# Editing an antibody Fv against a Bacteroides DUF1566 domain-containing protein

Target sequence: MRKSVKILFGLFVCLAATTGHAQKIASENGKVFIDSSAIPHVTTKKARTTTATSDLKGSNTADDIASVASNSLVYYKFEVGQASTDKLSWSDAILACANKTDTGGGWRLPTQRELQLIGVLSPELEQLGLFKAGEFWSATELRNQTGNVGTQAYRAKVETRAKGYDHVLSSTAKYTLSFYRCIRDLD

Starting Fv: VH: EVQLQQSGAEIVRSGASVKLSCAASGFSITRLAVHWVKQRPEQGLEWIGWIVPRDGKTAYAPKFQGKATMTADTSSNTAYLQLSRLTSEDTAVYFCNGPDLADDDLQSQYWGQGTTLTVSS VL: DVLMTQTPLSLPVSLGDQASISCRSSQSLLMSPDDSALEWYLQKPGQSPKLLIYKASNRASGVPDRFSGSGSGTDFTLKISRVEAEDLGVYYCFQSFFDTLTFGGGTKLEIK

Backbone model:
């Protein structure tokens, strides 16, 4: 069990006696990781939305259609990239992460749940030099009451320390320009 | 002083093509998604499509596939709507509309004044 | 395509009256519990359309508070609490959720 990083995150966390104590965020070899193994997660790498040619549903690839449900899941451990300096549309943010070559590639836009988890860990991200307030795209498309996707995707607004690092999930038109942050799934 | 300025009225013969313009002033057209909207005389509004000038991506209503072609020239800060194989049904006022992509929820929008197209036989 | 049905087609009023315009979508426009991808526009005679309401219930900047939007999912209403002469024109609802964006047929607000 790795305890040193949990202590560094600015809260005394009373770890439960259940098993596999949650390690929320850690720095390893100059890279920052989030360990989600203590919360509902998946361990099978599945195709995520990694290609998009339009900011409309009908223009997405078959991978987008097949992965709609999986674009709401949390992978058990992933590397956290820097926040972008530029704002992009949803489809361009998807492609920017898919084309990122750092660490040999394998980057993607986080799901809305992964983005919210990153938001919860904002104080720790700030200590590690990765924090940025603003609105960030997720890979998760909004589905209406009948399960259809359209022109909308989720993003999270993350507030500054002065506002308690509050974060709000919302949806907006995919062609809106927002920041993004890529993540990379680990084994 | 931010505005969208559309080209002047056009009278064009049936069967020909026409290219209408929508020029941004006071800001870069790359901040917008440019929608084109058709309104036939004494009728309602009809969405043609949108173009994002920053990257050239487009979407068209199925009715206008093959009829309309949207382009943009970021160096001249202008979006264009080309209509081909004109018929009397193309006689209408054409509006450009530009929601500001930096604004959440499309709160800021710019509308051109409209261009009247008359198709003569 | 998503069909947007407005009623009534024509709404005659006296100045100072309350007015209510309905818009129904053939498919749900719900984006979140509080948000639907539904806008209201006013086109005054000889003018371009102007945005009044976005996300079904939010007034655009500069829109008087006598305008209010309500509804969610498939059924939406625009209300004007006290009609003024400057409010006369044609009102359109508009959906931006699906791949083909569609206007309602319009409701003409006119003097009795």
């Amino acid at each position: 069990m790795r305890k040193s990083v949990k202590i560094l995150f600015g809260l005394f966390v009373c770890l439960a006696a259940t098993t596999g104590h949650a390690q929320k965020i850690a720095s390893e070899n100059g890279k920052v990781f989030i360990d989600s193994s203590a919360i509902p997660h998946v361990t099978t790498k599945k195709a995520r939305t990694t290609t998009a040619t339009s900011d409309l549903k009908g223009s997405n690839t078959a991978d987008d259609i097949a992965s709609v449900a999986s674009n709401s899941l949390v992978y058990y451990k992933f590397e956290v990239g820097q926040a972008s300096t530029d704002k992009l549309s949803w489809s361009d943010a998807i492609l920017a992460c898919a084309n990122k070559t750092d660490t040999g590639g394998g980057w993607r836009l986080p799901t809305q749940r992964e983005l919210q988890l990153i938001g919860v860990l904002s104080p720790e991200l700030e200590q590690l030099g990765l924090f940025k307030a603003g609105e960030f795209w997720s890979a998760t498309e909004l589905r209406n009451q009948t399960g259809n996707v359209g022109t909308q995707a989720y993003r999270a607004k993350v507030e500054t320390r002065a506002k308690g690092y509050d974060h709000v999930l919302s949806s907006t038109a995919k062609y809106t320009l927002s920041f993004y942050r890529c993540i990379r799934d680990l084994d | 002083e931010v505005q969208l300025q559309q080209s002047g009225a056009e009278i064009v013969r049936s069967g020909a093509s026409v290219k209408l313009s929508c020029a941004a002033s006071g800001f870069s057209i790359t901040r917008l998604a440019v929608h084109w909207v058709k309104q036939r005389p004494e009728q309602g509004l009809e969405w043609i499509g949108w173009i994002v000038p920053r990257d050239g991506k487009t979407a068209y209503a199925p009715k206008f596939q093959g009829k309309a072609t949207m382009t943009a020239d970021t160096s001249s800060n202008t979006a264009y709507l080309q209509l081909s194989r004109l018929t009397s049904e193309d006689t209408a006022v054409y509006f450009c509309n530009g929601p500001d992509l930096a604004d959440d929820d499309l709160q800021s929008q710019y509308w051109g004044q409209g261009t009247t197209l008359t198709v003569s036989s | 395509d998503v069909l947007m049905t407005q009623t009534p087609l024509s709404l005659p009023v006296s100045l100072g009256d309350q007015a209510s315009i309905s818009c129904r979508s053939s498919q749900s426009l719900l984006m979140s519990p509080d948000d639907s991808a539904l806008e209201w526009y006013l086109q005054k005679p000889g003018q371009s359309p102007k945005l009044l309401i976005y996300k079904a219930s939010n007034r655009a900047s500069g829109v008087p508070d006598r305008f209010s939007g309500s509804g969610s999912g498939t059924d939406f209403t625009l209300k004007i609490s006290r009609v003024e002469a400057e409010d006369l024109g044609v009102y359109y609802c508009f959906q931006s959720f699906f791949d083909t964006l569609t206007f309602g047929g319009g409701t003409k607000l006119e003097i009795k």

The site examined combined target loops, strand segments spanning Gln152 and Val168–Thr172, and helical Asp92. All structures and binding effects below were computed, not measured. Residues are numbered sequentially along each chain.

Each mutant was compared with the baseline, the best design up to that point. The first baseline was the starting Fv, which could not be placed reliably on the target, so its contacts were unknown.

## 1. Light-chain p.Phe97Trp

This edit enlarged an aromatic side chain in CDR-L3. Taken on its own, it appeared to disfavor predicted binding and was dropped. Placement remained uncertain, leaving no structural explanation.

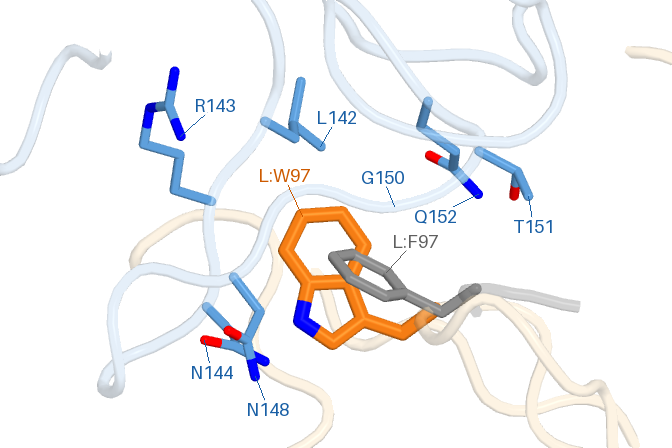
Light-chain p.Phe97Trp near target Leu142 and Gln152, with the old side chain gray, the new one orange and target residues blue. Dashes in these pictures mark polar contacts in a single prediction; some don't hold up in repeat predictions, and the text doesn't count them.

## 2. Light-chain p.Ser96Arg

A small CDR-L3 hydroxyl gave way to a long, positive side chain. Put simply, the Fv was predicted to stick less tightly. This mutant, also unplaced, was discarded.

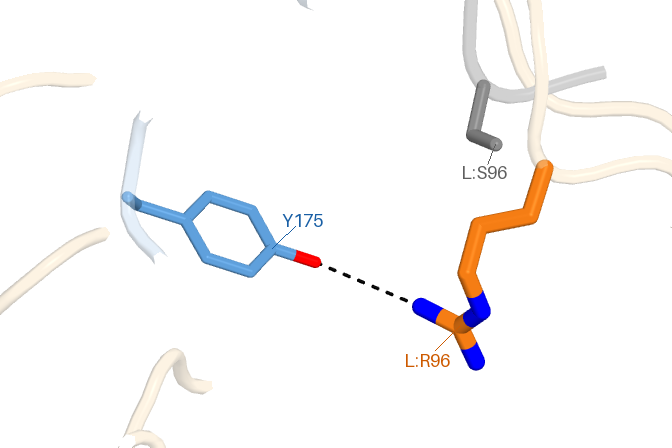
Light-chain p.Ser96Arg with target Tyr175.

## 3. Heavy-chain p.Ala33Met and light-chain p.Phe98Lys

These edits lengthened a CDR-H1 side chain and exchanged a CDR-L3 ring for a charge. When both were introduced, predicted binding weakened. No dependable pose emerged, and the baseline stood.

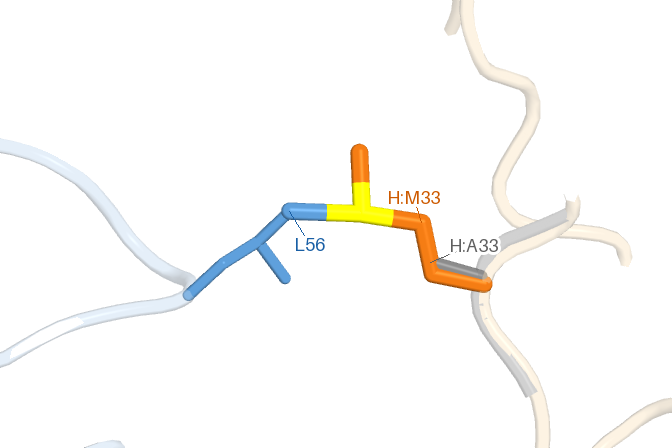
Heavy-chain p.Ala33Met with target Leu56, the old binder overlaid on the new pose.

## 4. Heavy-chain p.Leu101Lys and light-chain p.Phe97Asp

Hydrophobic residues in CDR-H3 and CDR-L3 became charged. Built from the baseline, this mutant was the weaker predicted binder and was rejected. Its orientation was too uncertain to reveal why.

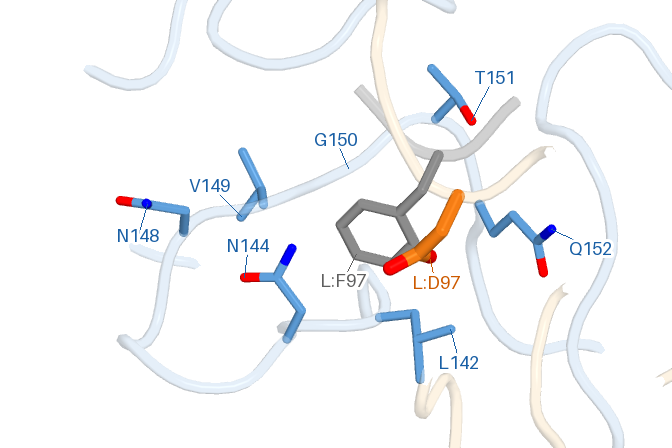
Light-chain p.Phe97Asp with target Leu142, Asn144 and Gln152.

## 5. Heavy-chain p.Asp55Pro and light-chain p.Lys55Leu

CDR-H2 and CDR-L2 each lost a charge. Taken as a pair, the edits appeared to disfavor modelled binding. The pose stayed unresolved, and neither was kept.

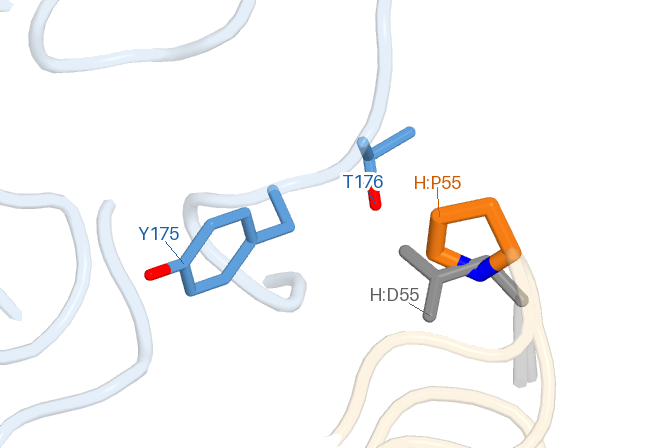
Heavy-chain p.Asp55Pro with target Tyr175 and Thr176, the old binder overlaid on the new pose.

## 6. Light-chain p.Ser96Tyr

The CDR-L3 serine became a bulky aromatic residue. The Fv was expected to stick less tightly, so serine stayed. Both larger replacements had now fared worse, perhaps from limited room, although neither gave a trustworthy pose.

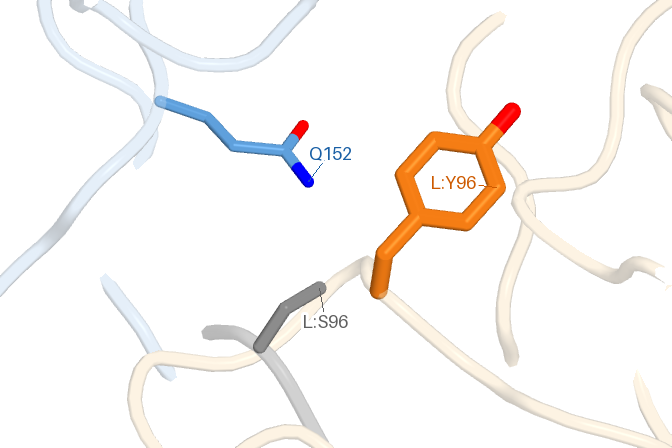
Light-chain p.Ser96Tyr with target Gln152.

## 7. Heavy-chain p.Asp103Gln and light-chain p.Phe97Trp

A CDR-H3 acid became a neutral amide, alongside the tryptophan from mutant 1. With both introduced, computed binding weakened. The contacts remained unknown, and the baseline was retained.

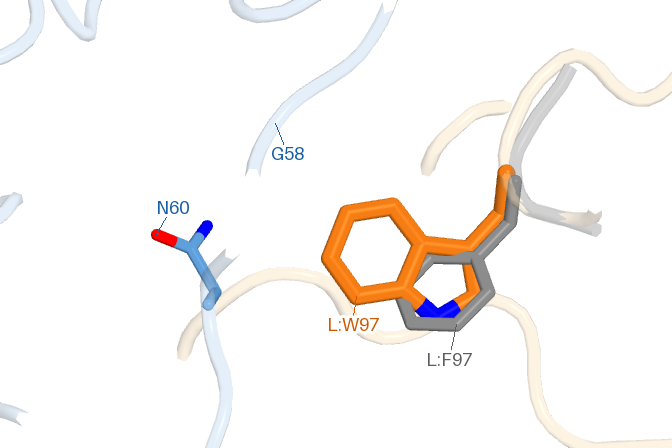
Light-chain p.Phe97Trp with target Gly58 and Asn60, the old binder overlaid on the new pose.

## 8. Heavy-chain p.Pro99Glu

A rigid CDR-H3 proline, with no established partner, became a flexible acid. This mutant was the stronger predicted binder and became the baseline.

The complex now had a credible pose, with heavy-chain Glu99 hydrogen-bonded to target Tyr175. A carboxylate is a good acceptor for a tyrosine hydroxyl and may have anchored the Fv. Removing proline may also have let the loop adjust.

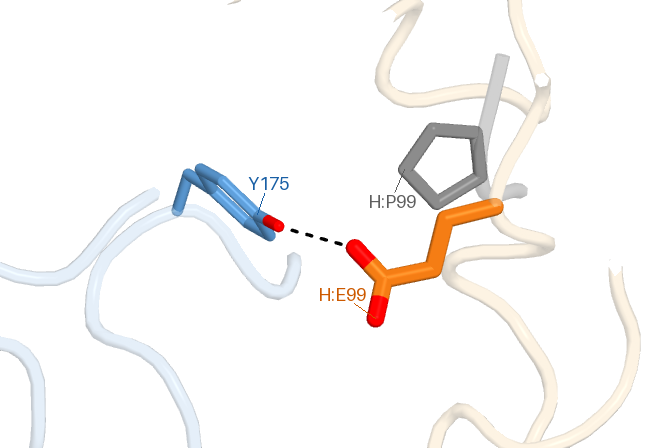
Heavy-chain p.Pro99Glu with target Tyr175.

## 9. Light-chain p.Ser28Leu

In CDR-L1, Ser28 had grazed target Asn144 and Gln145. Taken on its own, leucine appeared to disfavor predicted binding and was dropped. The pose became unreliable again, possibly because a larger, nonpolar group suited these polar amides poorly.

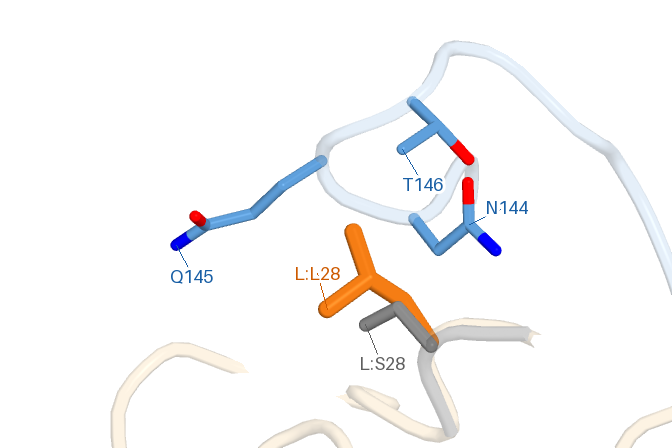
Light-chain p.Ser28Leu with target Asn144, Gln145 and Thr146, the mutant overlaid on the earlier pose.

## 10. Heavy-chain p.Lys57Ser

In CDR-H2, Lys57 had formed salt bridges with target Asp55 and Asp92 and a hydrogen bond with target Ser91. Shortening it to serine made the Fv stick more tightly in the prediction, giving a new baseline.

Heavy-chain Ser57 rested against target Leu56, and the pose shifted. Light-chain Gln27 now met target Gln145, while the backbones of light-chain Met31 and Phe97 hydrogen-bonded to the target's Ser171 backbone and Gln152, respectively. In exchange, heavy-chain Ala59 left target Leu56, light-chain Met31 stopped packing against target Gln152, and light-chain Ser96 lost its backbone bond to target Thr151. The better seating of the light chain apparently outweighed the lost salt bridges.

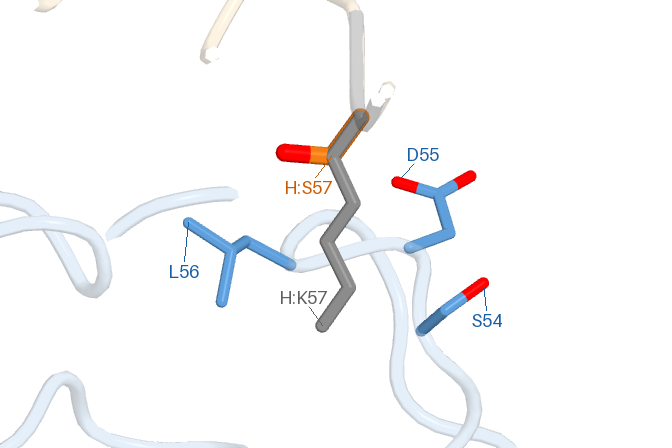
Heavy-chain p.Lys57Ser with target Ser54, Asp55 and Leu56, the old binder overlaid on the new pose.

## 11. Heavy-chain p.Asp55Asn and p.Glu99Ala

Heavy-chain Asp55 had only brushed target Ser54, whereas Glu99 both hydrogen-bonded to and lay against target Tyr175. When both edits were introduced, predicted binding weakened, and the baseline stood.

Heavy-chain Asn55 skimmed target Asp55, Ser89, Ser91 and Asp92, while Ala99 had no lasting partner. Losing the tyrosine bond was the likelier cause, consistent with mutant 8, but the edits were not separated.

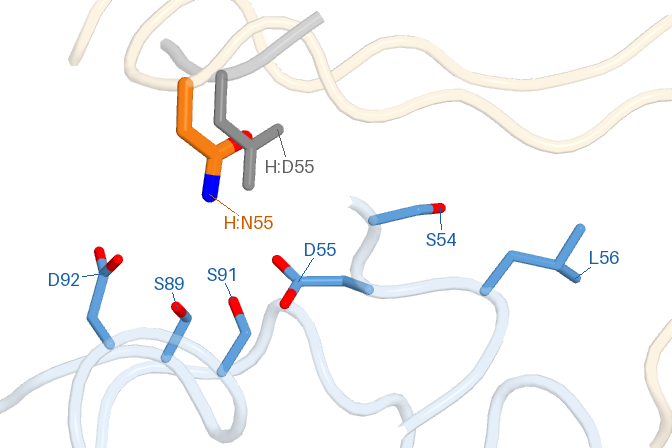
Heavy-chain p.Asp55Asn with target Ser54, Asp55, Ser89, Ser91 and Asp92.

## 12. Heavy-chain p.Arg54Tyr and light-chain p.Asp99Glu

In CDR-H2, Arg54 had formed a salt bridge with target Asp92. In CDR-L3, Asp99 had lain against target Gly150 and hydrogen-bonded to target Asn144 and Thr151, including the latter's backbone. The double mutant was by far the weaker predicted binder and was rejected.

It could no longer be placed reliably. Tyrosine could not supply the positive charge, and the extra methylene of glutamate may have misaligned a close hydrogen-bond network. Either could have been responsible.

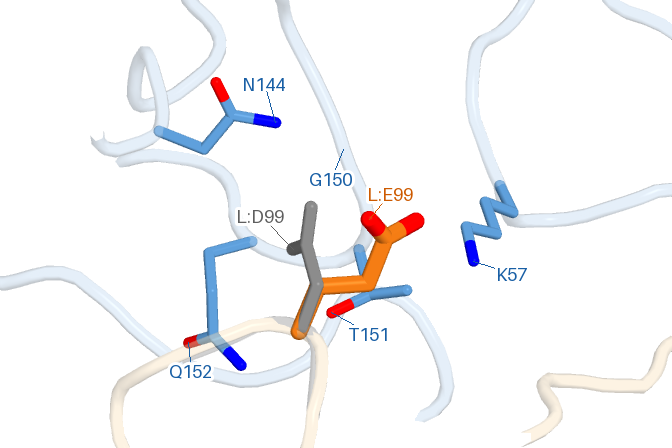
Light-chain p.Asp99Glu with target Asn144, Gly150 and Thr151, the mutant overlaid on the earlier pose.

## 13. Light-chain p.Ser32Asn and p.Phe98Tyr

In CDR-L1, Ser32 had sat against target Ser170, while Phe98 in CDR-L3 lightly touched target Thr151 and Gln152. Together, the edits appeared to disfavor modelled binding strongly and were discarded.

Light-chain Asn32 merely grazed target Leu169 and Ser170, and Tyr98 leaned on target Asn144. The pose shifted, separating light-chain Gln27 from target Gln145 and breaking the backbone bond between light-chain Met31 and target Ser171. Added bulk at either position may have unseated CDR-L1.

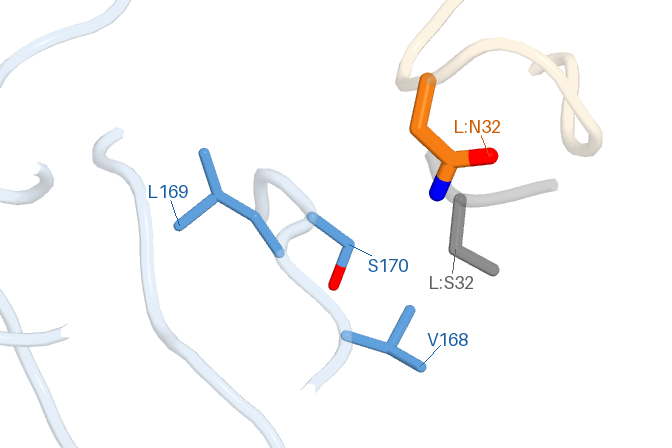
Light-chain p.Ser32Asn with target Val168, Leu169 and Ser170.

## 14. Heavy-chain p.Ser57Arg

Heavy-chain Ser57, resting against target Leu56, became long and positive again. Put simply, the Fv was predicted to stick far less tightly, so serine stayed.

Arginine formed a salt bridge with target Asp55 and hydrogen bonds with target Ser89 and Ser91. However, the pose shifted, costing heavy-chain Asp104 its salt bridge with target Lys87 and light-chain Gln27 and Met31 their contacts with target Gln145 and Ser171. Like lysine, arginine seemed to make attractive local bonds at the expense of the overall fit.

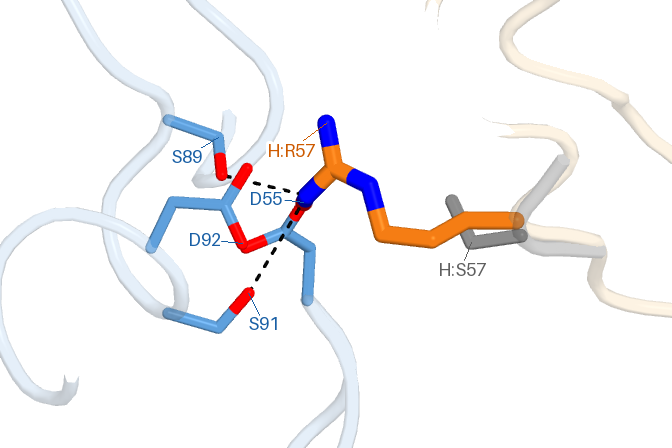
Heavy-chain p.Ser57Arg with target Asp55, Ser89, Ser91 and Asp92, the old binder overlaid on the new pose.

## 15. Heavy-chain p.Asp104Tyr

In CDR-H3, Asp104 had paired with target Lys87 while lying near the like-charged target Glu135. When tyrosine was introduced, predicted binding weakened sharply, and the baseline stood. No dependable pose survived. Losing the salt bridge, perhaps compounded by the ring's bulk, probably outweighed any relief from repulsion.

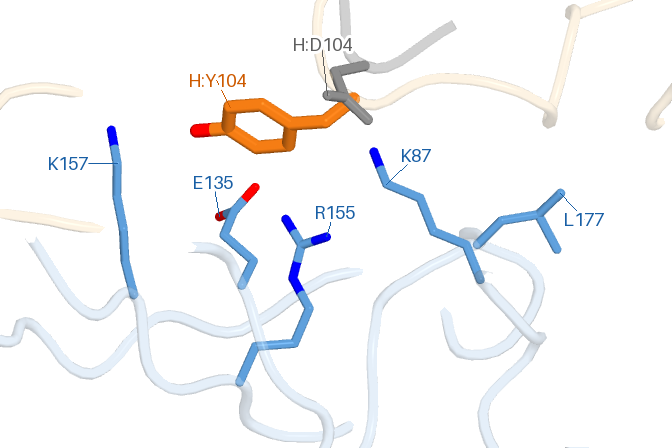
Heavy-chain p.Asp104Tyr with target Lys87 and Glu135, the mutant overlaid on the earlier pose.

## 16. Light-chain p.Met31Gln and p.Phe97His

In CDR-L1, Met31 had shared a backbone hydrogen bond with target Ser171 and lain against target Thr172. In CDR-L3, Phe97 had contacted target Leu142 and bonded through its backbone to target Gln152. This mutant was the stronger predicted binder, and both edits were kept.

Light-chain Gln31 preserved the backbone bond and added a side-chain hydrogen bond to the target's Ser171 backbone, something methionine was poorly equipped to do. Light-chain His97 only brushed target Leu142, Gln152 and Ser171. The added bond plausibly explained the gain, but neither edit was tested alone.

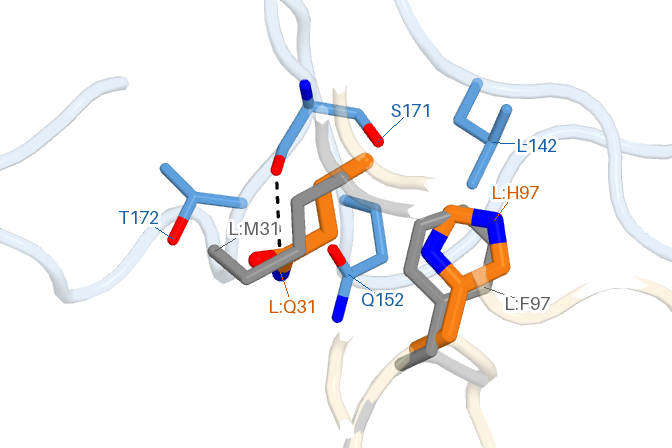
Light-chain p.Met31Gln and p.Phe97His with target Leu142, Gln152, Ser171 and Thr172.

## The final design

Mutant 16 was the best overall, carrying heavy-chain p.Lys57Ser and p.Pro99Glu and light-chain p.Met31Gln and p.Phe97His. It was predicted to bind far better than the starting Fv, with moderate confidence in the interface.

Final Fv: VH: EVQLQQSGAEIVRSGASVKLSCAASGFSITRLAVHWVKQRPEQGLEWIGWIVPRDGSTAYAPKFQGKATMTADTSSNTAYLQLSRLTSEDTAVYFCNGEDLADDDLQSQYWGQGTTLTVSS VL: DVLMTQTPLSLPVSLGDQASISCRSSQSLLQSPDDSALEWYLQKPGQSPKLLIYKASNRASGVPDRFSGSGSGTDFTLKISRVEAEDLGVYYCFQSHFDTLTFGGGTKLEIK

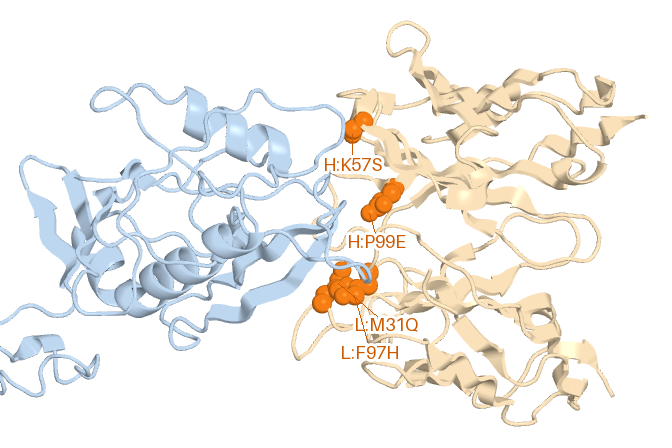
The final complex, with the target pale blue, the binder pale orange and side chains differing from the start as orange spheres.

## What this target wants from a binder

The predictions favored enclosing target Tyr175, with an acid at heavy-chain 99 accepting its hydrogen bond. Heavy-chain His35 also bonded to it, while Ala33, Trp50, Val52 and Leu101 supplied nonpolar packing. Complementary charges completed this side: heavy-chain Arg54 opposite target Asp92, and heavy-chain Asp104 opposite target Lys87.

On the light chain, they favored well-fitted polar residues: Gln27 at target Gln145, Gln31 at the target's Ser171 backbone, small Ser32 against target Ser170, and short, acidic Asp99 at target Asn144 and Thr151. Light-chain Ser96 bonded through its backbone to target Gln152. Support for several of these choices came only from paired edits or modelled contacts.

The predictions argued against long, positive side chains at heavy-chain 57, bulky replacements for light-chain Ser28 or Ser96, tryptophan at light-chain 97, and local gains that pulled CDR-L1 away from the target.